The target was the ClpX-type ZB domain-containing protein from Bosea.

Target sequence: MSSHLVRCATHGSDTAAFVCSHLVETLRDGEARGVFWSRDHDGCINAYCSRCADAIDDNGGELTSDIETKFDIQLICEACFTKIAHSNGLREFN

Starting nanobody, numbered sequentially along its chain: EVQLVESGGGLVQAGGSLRLSCAASGSSVSSHFAGWYRQAPGKQRVVVASINSGGKTYYSNSVKGRFTISRDNAKNTVYLQMNSLKPEDTAVYYCWLKLLFMSSYWGQGTQVTVSS

In silico complex, binder last:
Amino acid sequence: MSSHLVRCATHGSDTAAFVCSHLVETLRDGEARGVFWSRDHDGCINAYCSRCADAIDDNGGELTSDIETKFDIQLICEACFTKIAHSNGLREFN
Amino acid sequence: EVQLVESGGGLVQAGGSLRLSCAASGSSVSSHFAGWYRQAPGKQRVVVASINSGGKTYYSNSVKGRFTISRDNAKNTVYLQMNSLKPEDTAVYYCWLKLLFMSSYWGQGTQVTVSS
């Protein structure tokens, strides 16, 4: 089902994940930031932190282009996202 | 309606260069995550390079140092500069635009063939 493969220096080939830059920082510092996630139609994880969720709420619940720009979305592999999820307390995330 | 049109592919000898272009309409390339994937015959489509709204780039290890992704906001266009091309770079290259939590948008692809 995956139509997006990414090459990760740590994990090899894996499914792409699109994650806000704030959550990617969890890989460096281990700090929990909250995680909101879903799989898109391509089967890829899309995820953002609680601060990004607050930005959507402050915009009346609408994710507009200017709000998305503030997320500073990064491409990582799903295995890297799994580490982020575990560090954020989603211990059963697979 | 978002549309992406790739151009710039072709036949080139090993060691040569090509510049791929992806003209977007219906959405701004500056506000979203954009990238290039490639698919060689019989293989899965894989990421080659990407650029986020903040200008941060990603390159697969096989192209790092040889390929450069960029965008021109005035022309609403994303580019892939491919230098030092190798026969293993032969593939159909697809431009791609990601709006968060929505389906990705893809171009029709442009063929790049690198002869030895």

All structures and binding effects described here came from computation, and none was measured.

The first design, p.Trp96Ser/p.Phe101Tyr, scored below the starting nanobody, which remained the incumbent. Both changes lay in CDR3, one replacing a large ring with a small polar group and the other adding a hydroxyl. Neither molecule could be placed reliably on the target, so contacts offered no explanation.

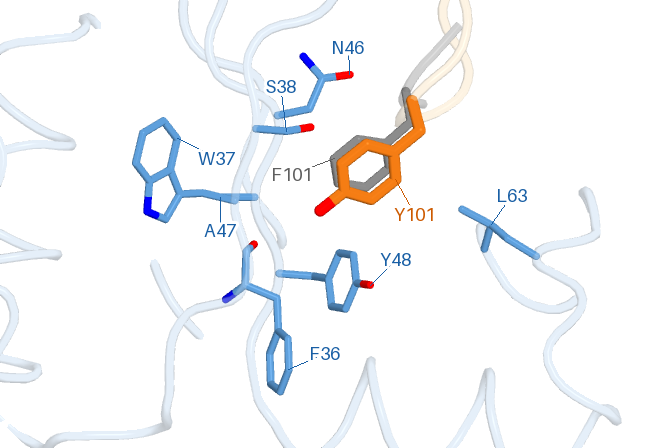
The p.Phe101Tyr change near target Ser38, Asn46, Tyr48 and Leu63, with the old side chain gray, the new one orange and target residues blue. Only one of the repeated predictions is pictured each time, with dashes for its possible hydrogen bonds; the text goes by what most predictions agree on, which may be fewer bonds.

With p.His32Arg/p.Leu100Ile, predicted binding was improved, and this design became the incumbent. A credible pose now emerged, in which CDR3 Ile100 rested against target Leu63, Glu68 and Ile73, a largely nonpolar patch suited to a branched hydrocarbon. Arg32 in CDR1 made no consistent contact. That made Ile100 the more obvious contributor, but the changes were not tested separately.

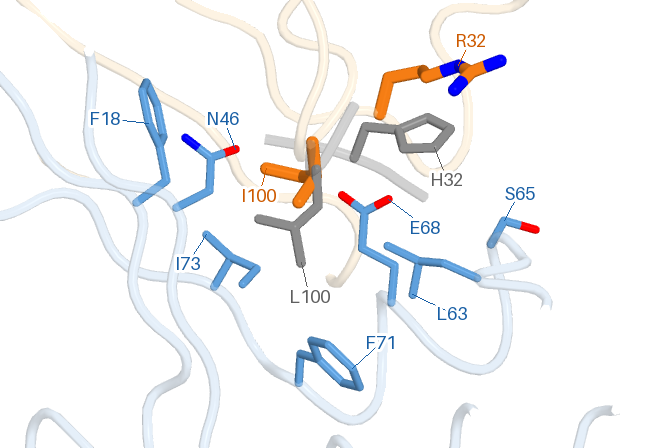
The p.His32Arg/p.Leu100Ile changes, with target Phe18, Leu63, Glu68 and Ile73.

The CDR3 design p.Phe101Lys/p.Ser103Asn was predicted to bind more weakly than the incumbent. Binder Phe101 had lain against target Asn46, Tyr48 and Leu63, with its backbone hydrogen-bonded to Asn46, while binder Ser103 had hydrogen-bonded to target His41. The variant had no dependable pose. Putting a charge where a ring had been sheltered may have been costly, though either change could have been responsible.

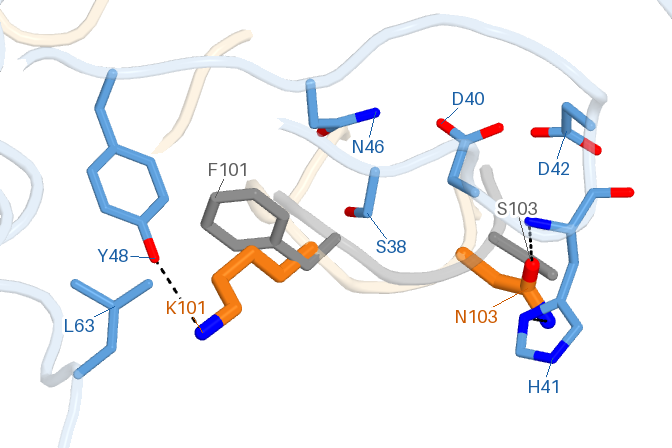
The p.Phe101Lys/p.Ser103Asn changes, with target His41, Asn46, Tyr48 and Leu63.

Predicted binding was greatly reduced by p.Phe33Ser/p.Ser53Lys. Phe33 in CDR1 had covered a hydrophobic cluster of target Phe18, Ile73 and Leu75, and Ser53 in CDR2 had sat against target Glu68. The pose became uncertain. Serine was probably too small and polar to cover the cluster, and any attraction between lysine and the glutamate did not rescue the pair.

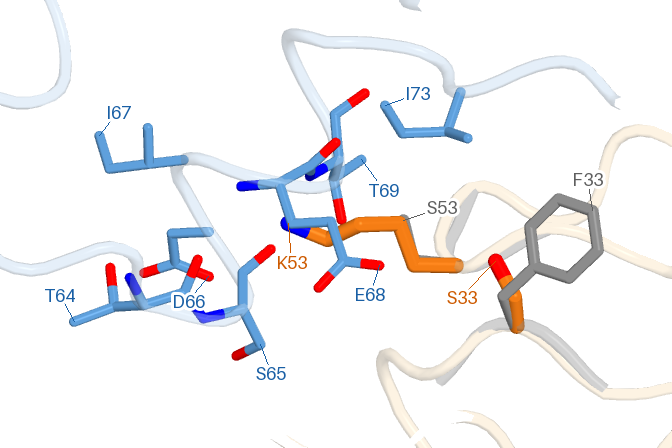
The p.Phe33Ser/p.Ser53Lys variant laid onto the earlier design's pose, with target Glu68, Thr69 and Ile73.

The design p.Tyr58Ile/p.Ser104Lys scored far below the incumbent. Tyr58 in CDR2 had contacted target Val6 and Leu75 and hydrogen-bonded to the backbone of target Arg7. Ser104 in CDR3 had bonded to target Asp42 through both backbone and side chain. Isoleucine lacks a hydrogen-bonding side chain and lysine is much longer than serine, but without a trustworthy pose the loss could not be apportioned.

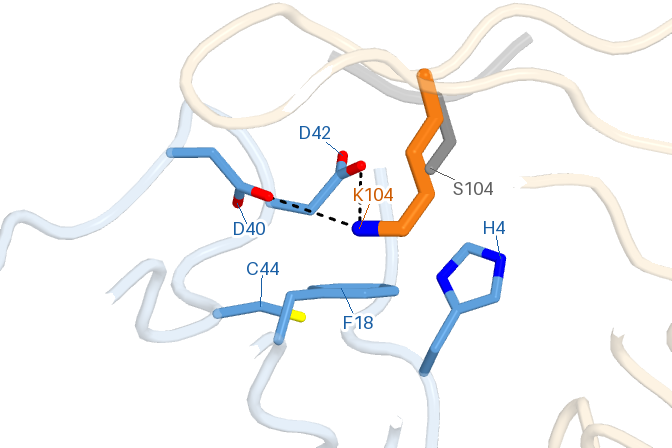
The p.Ser104Lys change, with target His4, Asp40 and Asp42.

For p.Phe101Leu/p.Ser104Thr, predicted binding was weaker. These milder CDR3 changes kept a hydrophobic group at the site beside target Asn46, Tyr48 and Leu63, and a hydroxyl at the site beside target Asp42. Even so, the binder could no longer be positioned with confidence. Shape may have mattered as well as chemical class at one or both positions.

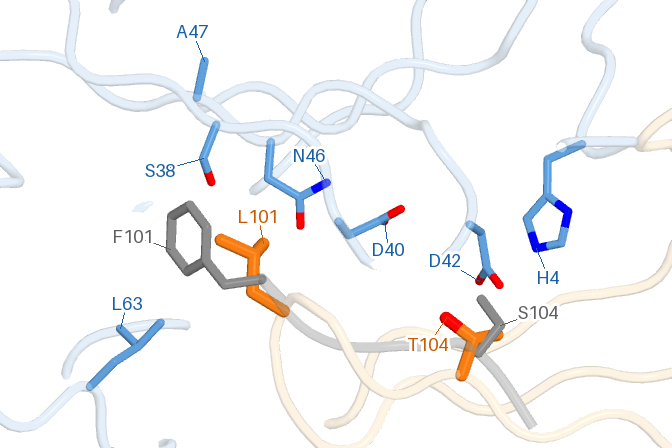
The p.Phe101Leu/p.Ser104Thr variant laid onto the earlier design's pose, with target Ser38, Asp42, Asn46 and Leu63.

The CDR2 design p.Lys56Arg was predicted to bind much more tightly and took over as the incumbent. Lysine had contacted only target Gln74. Arginine kept that contact, leaned against target Asp72 and formed a salt bridge with it, while binder Ser53 gained a hydrogen bond to target Thr69. Since both side chains are positive, the benefit probably came from the reach and geometry of the guanidinium group, which pairs well with a carboxylate.

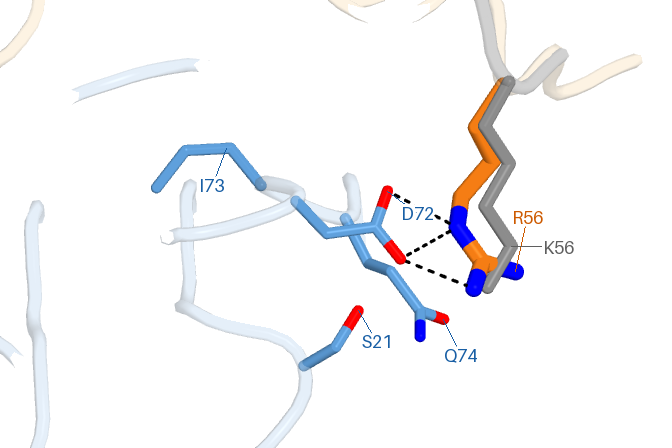
The p.Lys56Arg change, with target Ser21, Asp72, Ile73 and Gln74.

Predicted binding was reduced with p.Ser53Arg/p.Ser103Thr. Binder Ser53 had hydrogen-bonded to both the backbone and side chain of Thr69 in a target helix. Arginine gave up those bonds for contact with target Ser65 and a salt bridge to Glu68. Binder Thr103 only grazed target His41 and Asp42, losing serine's bond to His41. Elsewhere, binder Lys98 gained a salt bridge to target Asp42, and binder Met102 a backbone bond to His41. The new charge pairs apparently did not repay what the serines had provided.

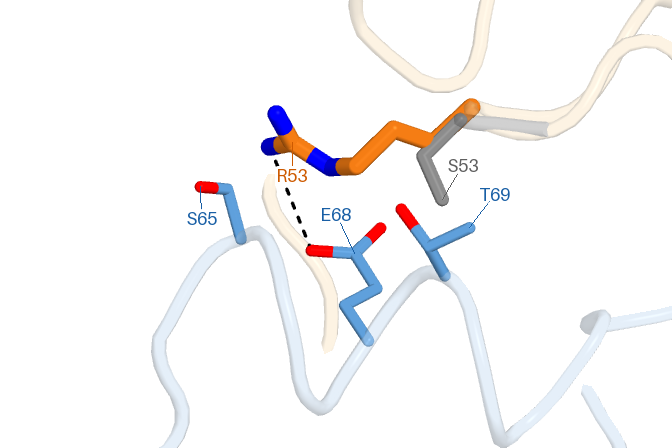
The p.Ser53Arg change, with target Ser65, Glu68 and Thr69.

The CDR2 design p.Gly54Thr scored below the incumbent. Glycine had only brushed target Thr69, whereas threonine contacted Thr69 and Asp72 and hydrogen-bonded to the latter. Binder Arg56 gained a bond to target Ser21 but no longer nestled against Asp72, and binder Ser103 lost its bond to target His41. Threonine may have crowded the arginine or strained a turn that suited glycine.

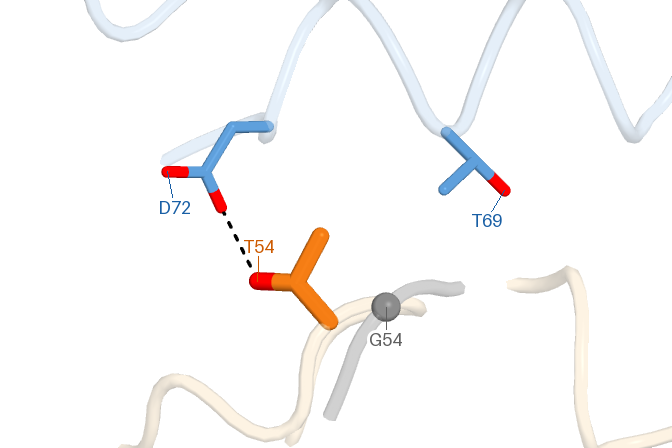
The p.Gly54Thr change, with target Thr69 and Asp72.

With p.Phe33Trp, predicted binding was much weaker. The CDR1 phenylalanine had touched target Phe18 and Ile73, while tryptophan touched Phe18 and Leu75. Binder Ser31 and Arg45 picked up contacts with target Ser65 and Leu5, respectively, but binder Arg56 again lost its packing with target Asp72, and Ser103 its bond to target His41. The larger ring probably fitted the hydrophobic cluster poorly and shifted the binder.

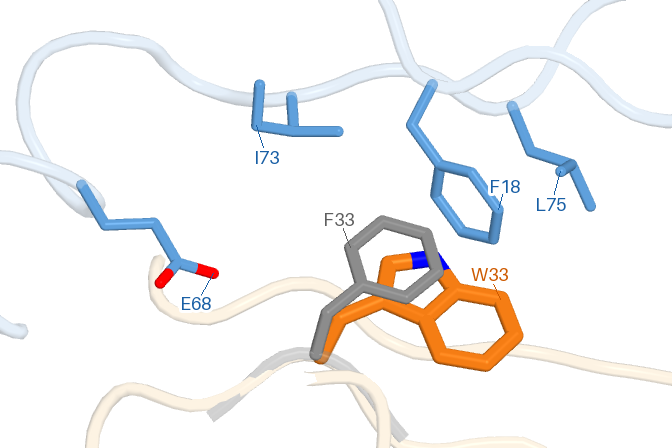
The p.Phe33Trp change, with target Phe18, Ile73 and Leu75.

The design p.Ser104Ala was predicted to bind more weakly. Alanine kept the CDR3 backbone hydrogen bond to target Asp42 but could not make the side-chain bond, suggesting that the hydroxyl was useful here. The same packing by binder Arg56 and hydrogen bond by binder Ser103 disappeared as well. Their loss after such different changes suggested that both were marginal.

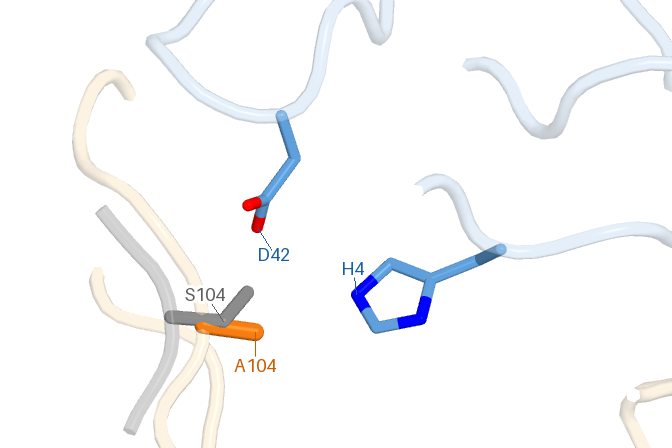
The p.Ser104Ala change, with target His4 and Asp42.

The combination p.Tyr58Phe/p.Lys98Tyr greatly reduced predicted binding. Without its hydroxyl, binder residue 58 lost the bond to the target Arg7 backbone, along with the Leu75 contact, and kept only Val6. In CDR3, Lys98 had lain against target Phe18 and formed a salt bridge with Asp40. Tyrosine kept the Phe18 contact and hydrogen-bonded to Asp40 and Asn46, but carried no charge. Binder Phe33 and Trp96 both gained contact with target Leu75, evidently too little to compensate. Either lost polar interaction could have driven the result.

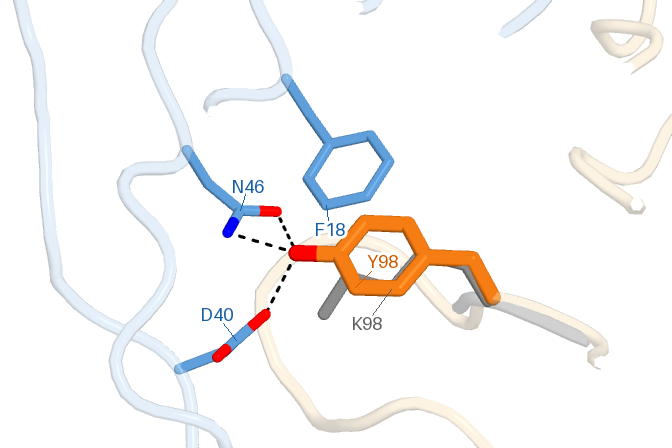
The p.Lys98Tyr change, with target Phe18, Asp40 and Asn46.

The design p.Ser104Asp scored below the incumbent. In place of serine's hydrogen bonds to target Asp42, it set a negative charge close to both Asp40 and Asp42. Repulsion from this acidic patch was the likely cause, and a new contact between binder Val47 and target His4 did not offset it.

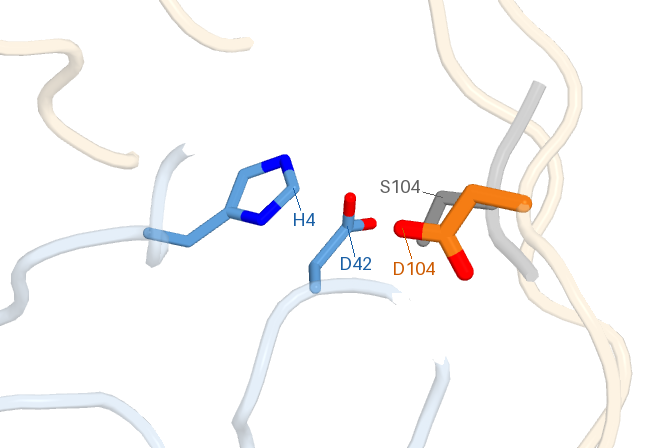
The p.Ser104Asp change, with target His4 and Asp42.

Predicted binding was stronger with p.Tyr58Gln/p.Trp96Gln, which became the incumbent. Binder Gln58 left tyrosine's contacts with target Val6 and Arg7, lay along Gln74 and Leu75, and hydrogen-bonded to the Leu75 backbone. Binder Gln96 only skimmed target His4 and Phe18, against which tryptophan had rested. The framework gained a backbone bond from Arg45 to target Leu5, and binder Ser31 reached target Ser65, although Arg56 lost its packing with target Asp72. The smaller side chains may have let the binder settle against the target's strands, but neither change was isolated.

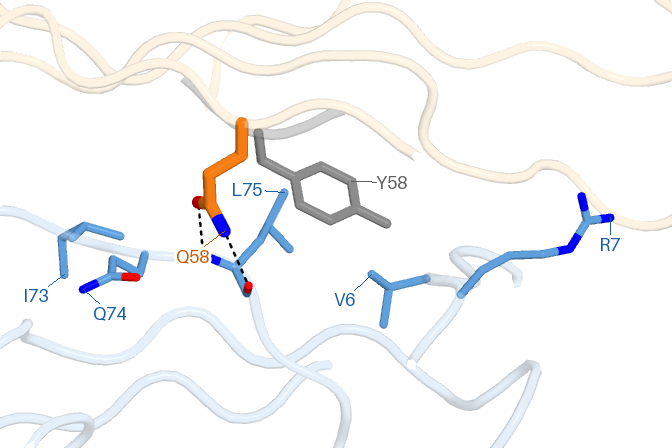
The p.Tyr58Gln change, with target Val6, Arg7, Gln74 and Leu75.

On this background, p.Phe101Tyr alone reduced predicted binding. Both CDR3 rings contacted target Ser38, Asn46 and Tyr48, and the backbone bond to Asn46 survived. Only the distant contact between binder Ser31 and target Ser65 was lost, so the contacts explained little. The added hydroxyl may have been partly buried without a partner.

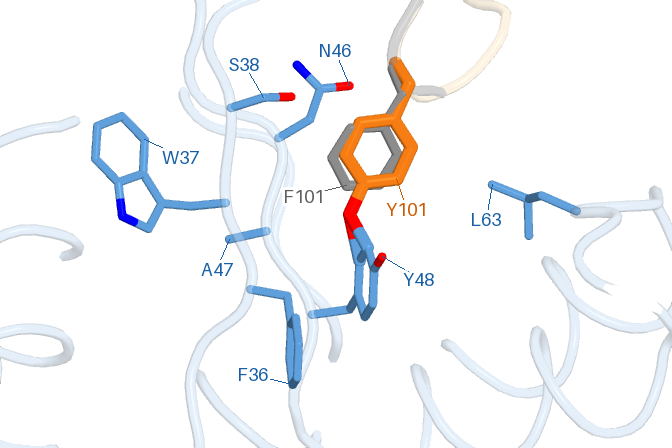
The p.Phe101Tyr change, with target Ser38, Asn46, Tyr48 and Leu63.

The design p.Phe33Leu/p.Ile100Leu was predicted to bind far more weakly. Binder Leu33 kept target Phe18 but lost Ile73 and Leu75. Binder Leu100 retained target Leu63, Glu68 and Ile73, exchanged Phe18 for Asn46 and Phe71, and added a backbone bond to Glu68. In CDR2, Gly54 gained a backbone bond to target Asp72, but the Arg56 salt bridge, the Ser53 bond to target Thr69 and the Gln58 contact with target Gln74 all disappeared. Together, the changes seemed to uncover the hydrophobic cluster and displace CDR2.

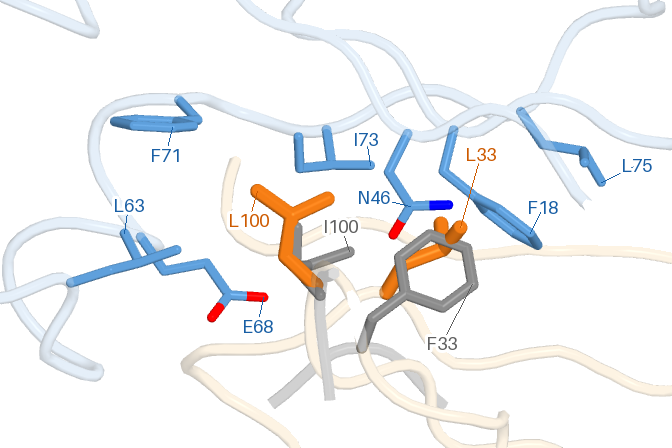
The p.Phe33Leu/p.Ile100Leu changes, with target Phe18, Leu63, Glu68, Ile73 and Leu75.

With p.Gln58Asn, the design scored far below the incumbent. Glutamine had contacted target Gln74 and bonded to the Leu75 backbone, whereas asparagine, one methylene shorter, made no lasting contact. Binder Ser31 lost target Ser65, and Ser53 lost its bond to target Thr69, though binder Gly54 and Ile100 found new contacts. The amide apparently needed glutamine's length to reach the target strand.

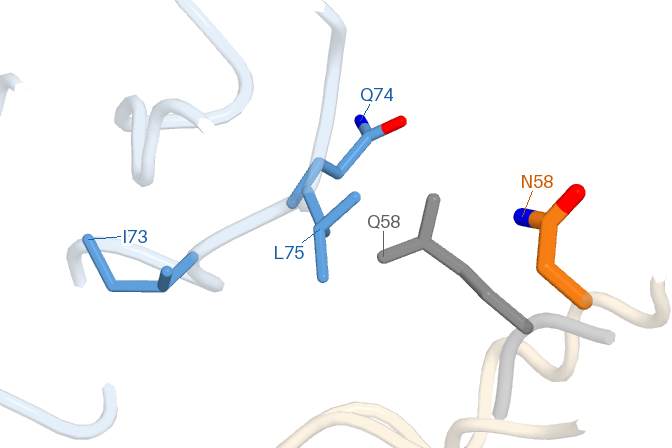
The p.Gln58Asn change, with target Ile73, Gln74 and Leu75.

Predicted binding was weaker for p.Phe33Tyr/p.Ser103Gln. Binder Tyr33 kept target Phe18 and Ile73 but lost Leu75. Binder Ser103 had by now only glancing contact with target His41 and Asp42, and glutamine merely brushed His41. Binder Ile100 lost target Leu63, while Ser104 regained its side-chain bond to target Asp42. A hydroxyl in the hydrophobic cluster was a plausible cause, though the paired change left this unproven.

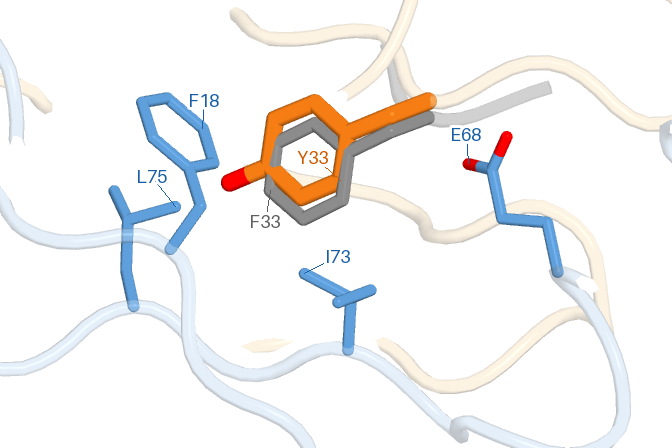
The p.Phe33Tyr change, with target Phe18, Ile73 and Leu75.

The design p.Ser31Asp/p.Asn52Pro scored far below the incumbent. In CDR1, Asp31 traded serine's contact with target Ser65 for a backbone bond to Thr69. In CDR2, Asn52 had hydrogen-bonded to target Asp72 and the Ile73 backbone, whereas proline, which has no donor, simply touched Gln74. Binder Ser53 and Gly54 now bonded to Asp72, but the Arg56 salt bridge, the Ser53 bond to Thr69 and the Phe33 contact with Ile73 were lost. Disruption of the CDR2 network was a likely cause, although the added negative charge near an acidic surface may also have mattered.

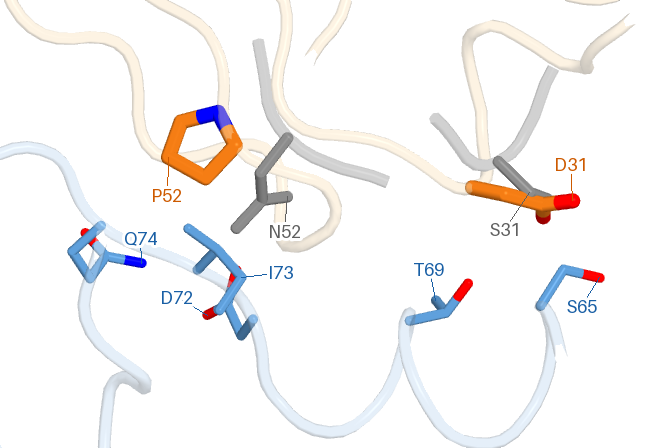
The p.Ser31Asp/p.Asn52Pro changes, with target Ser65, Thr69, Asp72, Ile73 and Gln74.

The best design overall was p.His32Arg/p.Lys56Arg/p.Tyr58Gln/p.Trp96Gln/p.Leu100Ile. It scored far above the starting nanobody and had a confidently modelled interface.

Its sequence was: EVQLVESGGGLVQAGGSLRLSCAASGSSVSSRFAGWYRQAPGKQRVVVASINSGGRTQYSNSVKGRFTISRDNAKNTVYLQMNSLKPEDTAVYYCQLKLIFMSSYWGQGTQVTVSS

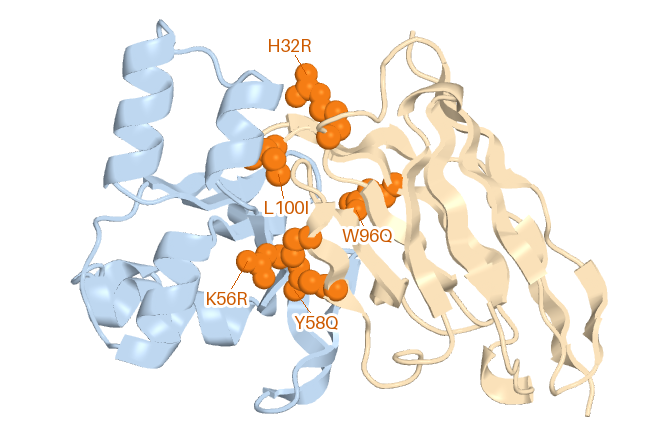
The whole final complex, with the target pale blue, the binder pale orange and side chains that differ from the start as orange spheres.

The predictions favored a closely fitted hydrophobic center. Binder Phe33 covered target Phe18, Ile73 and Leu75, Ile100 lay against Phe18, Leu63, Glu68 and Ile73, and Phe101 met Ser38, Asn46 and Tyr48. At one edge, binder framework residues Arg45 and Val47 made backbone bonds with target Leu5, flanked by Tyr37 and Trp106 against target His4. These framework positions were never varied.

Around that center, the models favored positive side chains facing target acids: Arg56 with Asp72, Lys98 with Asp40, and Arg32, which had initially lacked a partner, with Glu68. Only Arg56 was tested alone. They also favored neutral hydrogen-bonding groups of suitable length: binder Asn52 at target Asp72 and Ile73, Ser53 at Glu68 and Thr69, Gln58 at the Leu75 backbone, and Ser104 beside Asp42. Binder position 96 did not need a large ring, at least alongside Gln58.

The predictions disfavored replacing either binder phenylalanine, enlarging Gly54 to threonine, shortening Gln58, and removing the hydroxyl or adding a negative charge at position 104. New contacts were generally not enough to improve predicted binding when they came at the expense of the hydrophobic fit or the CDR2 hydrogen bonds and salt bridge.